# Shaping a minibinder against a DUF4468 protein

The target is the DUF4468 domain-containing protein of Sphingobacterium thalpophilum.

Target sequence: MKTLLTSIYFIVFLGFTMQSQAQTKEETIGWLKEKLSNNIMGRHNDPERFTEIRLMSVDEYKIVFVFKFKNYANEMKNMKEVLPISISSIDENGHFKYSDKVCQTTYDGNTKFENMSWLTIAPLEENIRARIEKALKHLTSIRPKIQETF

Starting binder: SITREEIKAIAKKNEMMPPFLDELLKVHDSGDKEAARKLIESAKQQLAEAKSPNTKKNLKIAISIFERML

Predicted complex (target, then binder):
């Protein structure tokens, strides 16, 4: 009887732990969607160039934004930025920083890879940059790893 | 007149965003002085409307570069 109860408790604990981890991932993504939507702006030193910023998606591997960018000819260009979840940091100006050139920026159909985002986290909520960094690092730690075959 | 290398050096010094550097180089490489004049006019209009000191600074730098293409 007690051995059976111990086994049942262990199975329930494993199920709860696995369910809690899946819930934590979904909760983290949901939180990120809200905070990124409410606290995003253009590049810190020229934010007026960036308009119509829209969060398209967040998953456990990447964030996708689209926005408009105004050039010297006063033309509005279509922009997309793909921000890997696995960051090095959110810096003091709110840039997503990476150790490699993995931040994808598409300017009117032409794509470049850089180690820093164009979009930044605006300091509109208490400690929001540090809180977003923590959430991104948490999501990185709990997600399945992508491995190359061969 | 201004050289391609001088444009790149000014852009690097001022942390100019890549699309702006590409725009300057495209006009410079084309040799199209009328395009440069039109961009000076547009940039001056944007300068008059700019609110941020850094946006104003960046526009003044760009205007100076375009003027040196003439």
């Amino acid at each position: 009887m007690k051995t059976l109860l111990t086994s049942i408790y262990f199975i329930v604990f494993l199920g709860f732990t696995m369910q809690s981890q899946a819930q934590t991932k979904e909760e983290t993504i949901g939180w990120l969607k809200e905070k990124l939507s409410n606290n995003i702006m253009g590049r810190h030193n020229d934010p007026e160039r960036f308009t119509e910023i829209r969060l398209m998606s967040v998953d456990e591997y990447k964030i996708v934004f689209v926005f408009k960018f105004k050039n010297y000819a006063n033309e509005m260009k279509n922009m997309k930025e793909v921000l890997p979840i696995s960051i090095s940091s959110i810096d003091e100006n709110g840039h997503f920083k990476y150790s490699d050139k993995v931040c994808q920026t598409t300017y009117d159909g032409n794509t470049k890879f850089e180690n820093m985002s164009w979009l930044t986290i605006a300091p509109l909520e208490e400690n929001i940059r540090a809180r977003i960094e923590k959430a991104l690092k948490h999501l990185t730690s709990i997600r399945p790893k992508i491995q190359e075959t061969f | 007149s201004i050289t391609r290398e001088e444009i790149k050096a000014i852009a690097k010094k001022n942390e100019m965003m890549p699309p702006f550097l590409d725009e300057l180089l495209k006009v410079h490489d084309s040799g199209d002085k009328e395009a440069a004049r039109k961009l000076i006019e547009s940039a001056k209009q944007q300068l008059a409307e700019a609110k941020s000191p850094n946006t104003k600074k960046n526009l003044k730098i760009a205007i100076s570069i375009f003027e040196r293409m003439l």

Every structure and binding outcome here is a computed prediction rather than a measurement.

## 1. L59W

Binder Leu59, in helix 4, packs against target Tyr72. Variant L59W shows a large loss in predicted affinity. No reliable pose emerges, so its contacts are unknown, but tryptophan may be too bulky here. The starting design remains the baseline.

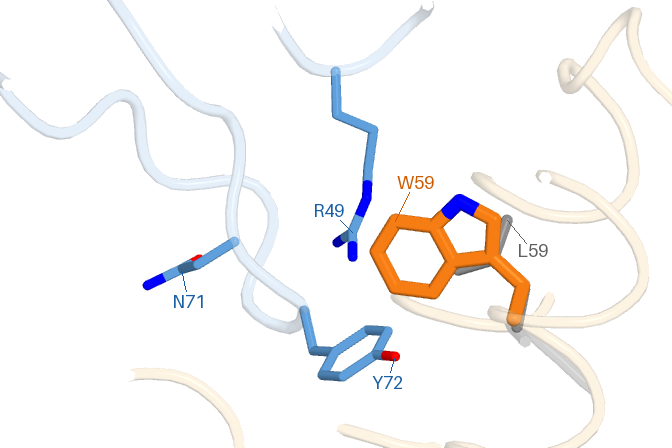
L59W with target Arg49, Asn71 and Tyr72; close-ups show the old side chain in gray, the new one in orange and target residues in blue. Each close-up shows one of several predicted models, with close polar atoms joined by dashes; the text goes by what most predictions agree on, which may be fewer bonds.

## 2. N54H

Binder Asn54, in helix 4, rests against target Asn45. With N54H, the binder is predicted to bind better. The histidine packs on target His44 instead, while binder Leu24 and Asn58 gain contact with target Tyr72. Either the ring contact or this wider adjustment could be responsible. N54H becomes the baseline.

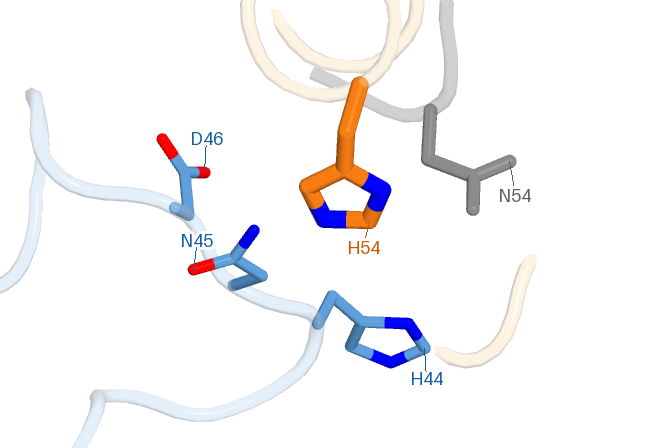
N54H beside target His44, Asn45 and Asp46.

## 3. K51S

Binder Lys51, in a loop, hydrogen-bonds to target Glu48 through its backbone. The K51S variant performs on par with the baseline in the model. Serine keeps that bond and adds one from its hydroxyl, but binder Thr55 stops packing on Glu48. An exposed hydrogen bond may earn little, since water offers the same. The change is not kept.

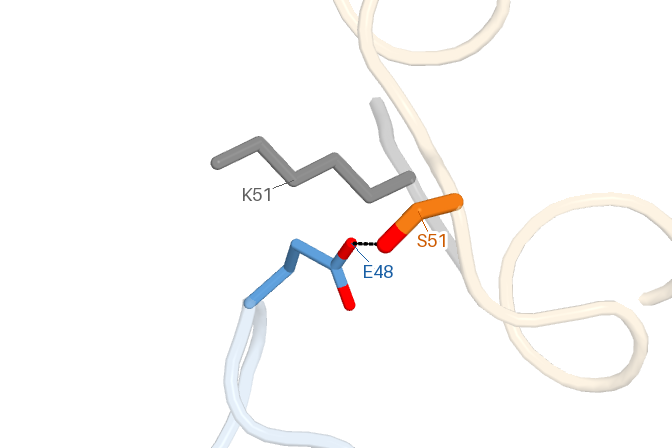
K51S beside target Glu48.

## 4. L59M

This design changes binder Leu59, which lies against target Tyr72, to methionine. The computed outcome is strongly negative for binding. Methionine still reaches Tyr72, but binder Asn58 loses its hold on that residue. Since tryptophan also fares badly, leucine's compact, branched shape probably matters beyond its hydrophobicity. Leucine stays.

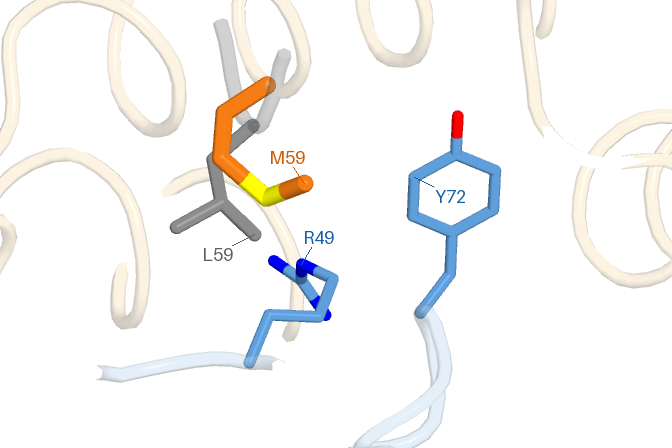
L59M with target Arg49 and Tyr72.

## 5. F20S/H54N

Binder Phe20, in helix 2, packs on target Arg49, Phe69 and Tyr72, and binder His54 on target His44. F20S/H54N appears to improve predicted binding and becomes the baseline.

Ser20 touches only Tyr72. The restored Asn54 packs on target Asn45 and bonds to the His44 backbone. Binder Asn14 and Glu15 gain backbone bonds to Asn45, and binder Thr55 bonds to the backbone of target Glu48. This design differs from the start only by F20S, so serine accounts for the gain over that sequence. Removing the ring may let the binder settle closer to the target's loop.

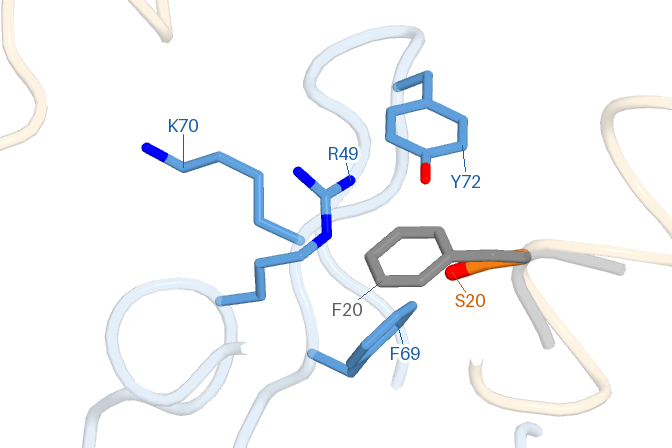
F20S with target Arg49, Phe69 and Tyr72.

## 6. A62F

Binder Ala62, in helix 4, sets its methyl group against target Tyr72. Predicted affinity following A62F turns out far lower. Phenylalanine also touches Tyr72, but binder Glu23 loses its packing on target Asn71 and its bond to the Tyr72 backbone. The ring likely crowds Tyr72 and disturbs the surrounding fit. Alanine stays.

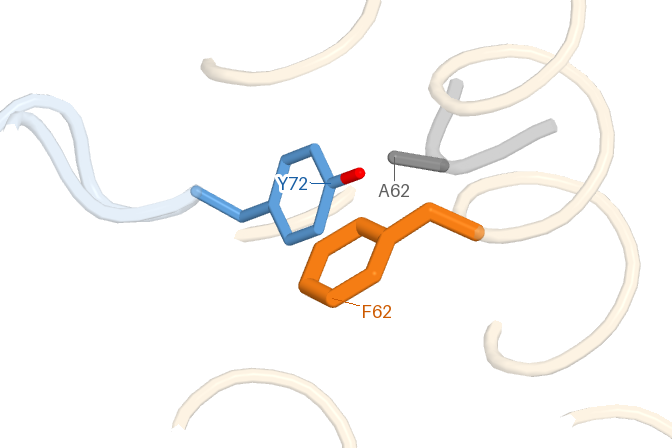
A62F beside target Tyr72.

## 7. S20Y

Binder Ser20 touches target Tyr72. Variant S20Y shows a large loss in computed affinity. Tyrosine packs more widely and hydrogen-bonds to target Asp46 and Arg49, yet binder Glu23 and Thr55 lose bonds to the target backbone. As with phenylalanine, a ring here seems to gain local contacts at the expense of the overall fit. Serine stays.

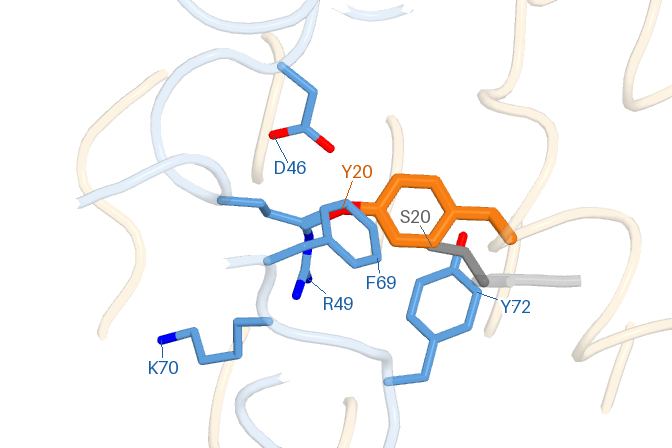
S20Y among target Asp46, Arg49, Phe69 and Tyr72.

## 8. K51H

Binder Lys51 meets target Glu48 through a backbone hydrogen bond. With K51H, the binder ends up binding better in the model. The local contact is the same, so it does not explain the gain. Elsewhere, binder Glu15 gains a bond to target His44, and binder Asn58 trades target Asn45 for Arg49 and Tyr72, perhaps because the loop shifts. K51H joins the baseline.

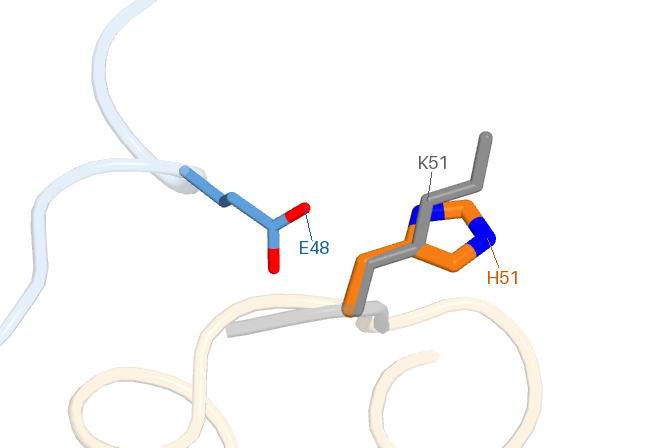
K51H beside target Glu48.

## 9. N54R

Binder Asn54 bonds to the backbone of target His44 and packs on Asn45. The N54R variant is predicted to perform worse than the baseline. Arginine keeps both contacts and adds packing on target His44 and Pro47, so the contacts do not explain the loss. Immobilizing a long, charged chain may cost more than it does for asparagine or histidine. Asparagine stays.

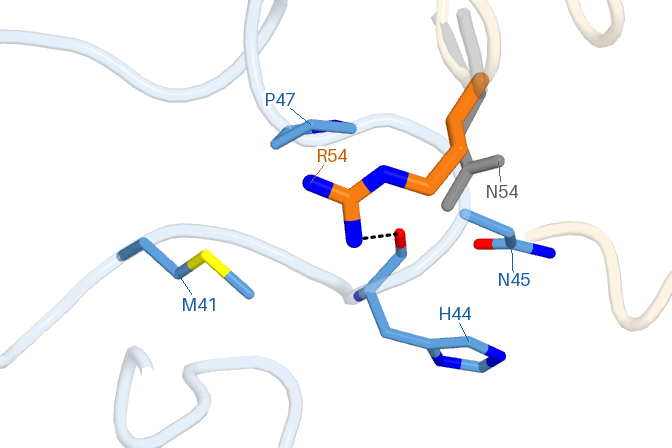
N54R with target His44, Asn45 and Pro47.

## 10. E23K

Binder Glu23, in helix 2, packs on target Asn71 and Tyr72 and hydrogen-bonds to the backbone of Tyr72 and Ala73. The computed outcome of E23K is strongly negative for binding, with no trustworthy pose. A carboxylate can accept hydrogen bonds from backbone NH groups and lysine cannot, so the change probably removes an anchor. Glutamate stays.

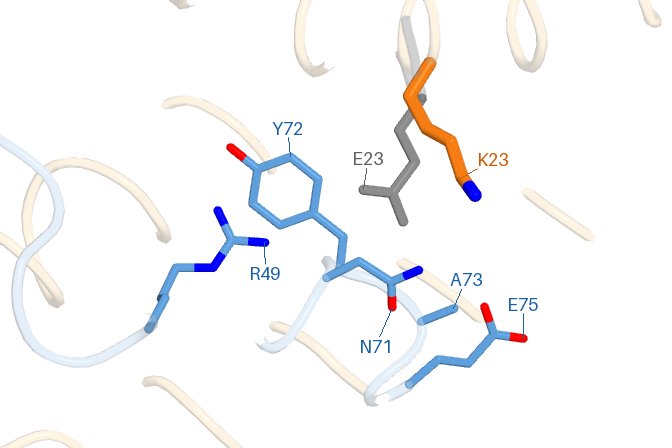
The E23K variant laid onto the earlier design's pose, with target Arg49, Asn71, Tyr72 and Ala73.

## 11. N58D

Binder Asn58, in helix 4, packs on target Asp46 and hydrogen-bonds to Arg49 and Tyr72. N58D appears to impair predicted binding severely. Aspartate forms a salt bridge with Arg49, but binder Asn14 and Glu15 lose their bonds to target His44 and Asn45. Repulsion from nearby Asp46 may outweigh the new bridge. The neutral amide stays.

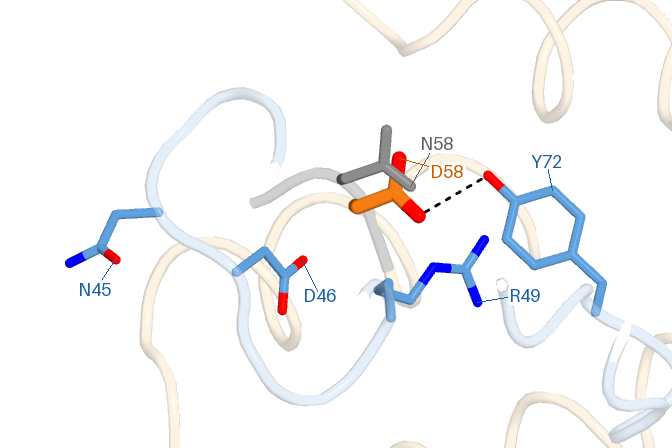
N58D with target Asn45, Asp46, Arg49 and Tyr72.

## 12. S52Y

Binder Ser52, in the loop before helix 4, packs on target Glu48 and bonds to it through the backbone. Modelled affinity following S52Y turns out lower. Tyrosine preserves both contacts and also reaches target Pro47. No lost contact explains the drop, though a bulky ring may suit this loop poorly. Serine stays.

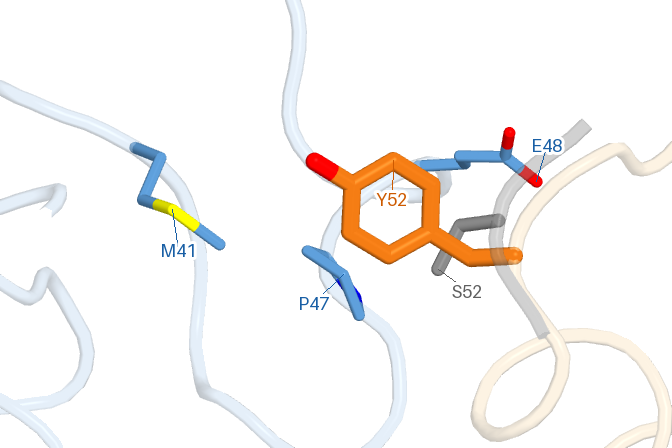
S52Y with target Pro47 and Glu48.

## 13. M17N

Binder Met17, in the loop before helix 2, packs on target Arg43, Phe50, Phe69 and Trp118. Variant M17N shows a loss in predicted affinity. Asparagine gains a hydrogen bond to target Asp46 but no longer reaches Phe50 or Trp118. This aromatic patch likely prefers a long, nonpolar side chain. Methionine stays.

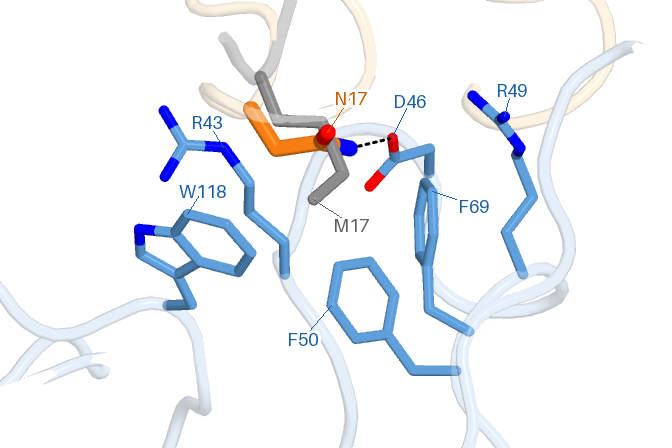
M17N with target Arg43, Asp46, Phe50, Phe69 and Trp118.

## 14. P19F

Binder Pro19, early in helix 2, lies against target Tyr107 and Trp118. With P19F, the binder is expected to bind worse. Phenylalanine extends the packing to target Asn110 and Lys112, but binder Glu23 loses its bond to target Ala73, and binder Asn58 its bonds to target Arg49 and Tyr72. Proline's small, rigid ring may position the helix better, and it stays.

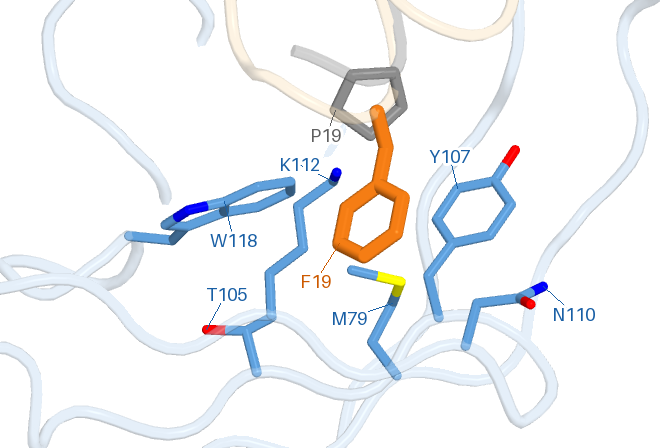
P19F with target Tyr107, Asn110, Lys112 and Trp118.

## 15. L39Y

Binder Leu39, in helix 3, touches target Ala73. The L39Y variant performs better than the baseline in the model. Tyrosine packs on both Tyr72 and Ala73, although binder Gln46 loses its bond to the Tyr72 backbone. This position appears to have room for a ring that covers more of the target loop. L39Y is carried forward.

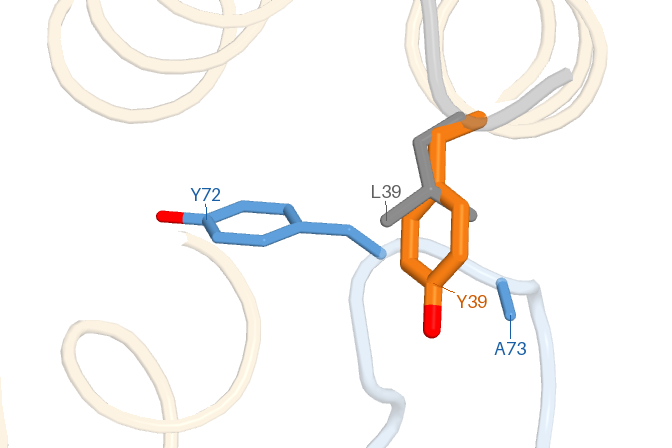
L39Y with target Tyr72 and Ala73.

## 16. S42N

Binder Ser42, in helix 3, bonds to the backbone of target Tyr72 and Asn74 and packs on Ala73. The computed outcome of S42N is flat for binding. Asparagine gives up the backbone bonds, but packs on Ala73 and Asn74 and hydrogen-bonds to the latter. The exchange seems roughly even, and serine stays.

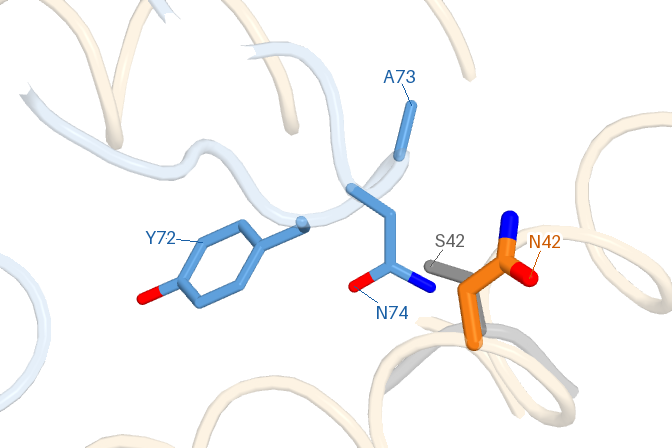
S42N with target Tyr72, Ala73 and Asn74.

## 17. S52N

Binder Ser52, which packs on target Glu48 and bonds to it through the backbone, now becomes asparagine. S52N appears to have no effect on predicted binding. It keeps those contacts and reaches target Pro47, as tyrosine does. Touching Pro47 seems to bring little, and the smaller side chain may simply be easier to accommodate. The baseline holds.

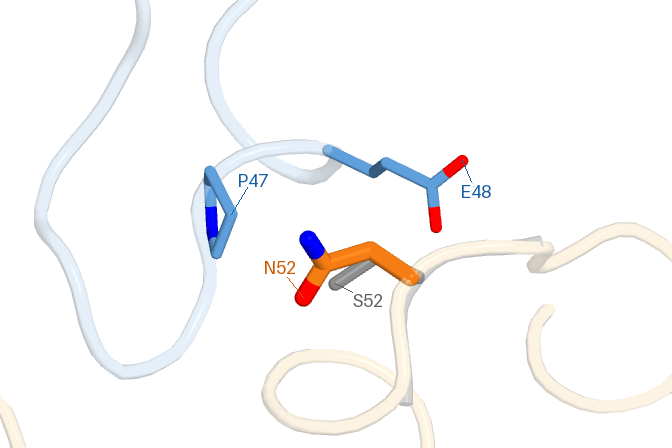
S52N with target Pro47 and Glu48.

## 18. H51N/A62I

Binder His51 makes a backbone bond to target Glu48, and binder Ala62 packs on target Tyr72. Predicted affinity following H51N/A62I turns out far lower. Both contacts persist, but binder Ser20 loses a bond to target Arg49, and binder Glu23 one to target Ala73. Crowding at position 62 would agree with A62F, though neither change is tested alone. The pair is not kept.

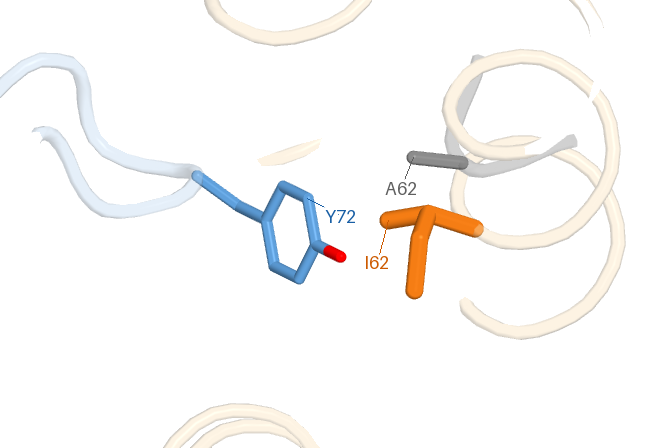
A62I beside target Tyr72.

## What this target wants

The best design carries F20S/L39Y/K51H. It is predicted to bind far better than the start, with a confidently modelled interface.

Final binder: SITREEIKAIAKKNEMMPPSLDELLKVHDSGDKEAARKYIESAKQQLAEAHSPNTKKNLKIAISIFERML

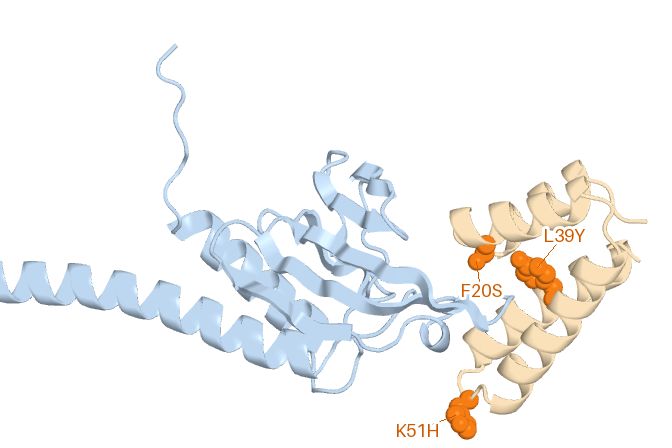
The final complex, with the target in pale blue, the binder in pale orange and side chains that differ from the start as orange spheres.

The predictions favor a close fit around target Tyr72. On the binder, that means a small side chain at 20, leucine at 59 and alanine at 62, with room for tyrosine at 39 and with Phe66 also packing there. Binder Glu23 and a small polar residue at 42 hold the same target loop through hydrogen bonds.

The target's aromatic patch of Phe50, Phe69, Tyr107 and Trp118 favors nonpolar packing from binder Met17 and Pro19. Along the target stretch from His44 to Arg49, the predictions favor histidine at binder position 51, serine or asparagine at 52, asparagine or possibly histidine at 54, and neutral asparagine at 58.

They argue against large rings at binder positions 19, 20, 52, 59 and 62, methionine at 59, a short polar residue at 17, positive charge at 23 or 54, and negative charge at 58. Several of these changes add contacts and still lower predicted affinity, so preserving the fit of the whole interface appears to matter more than what any one side chain gains.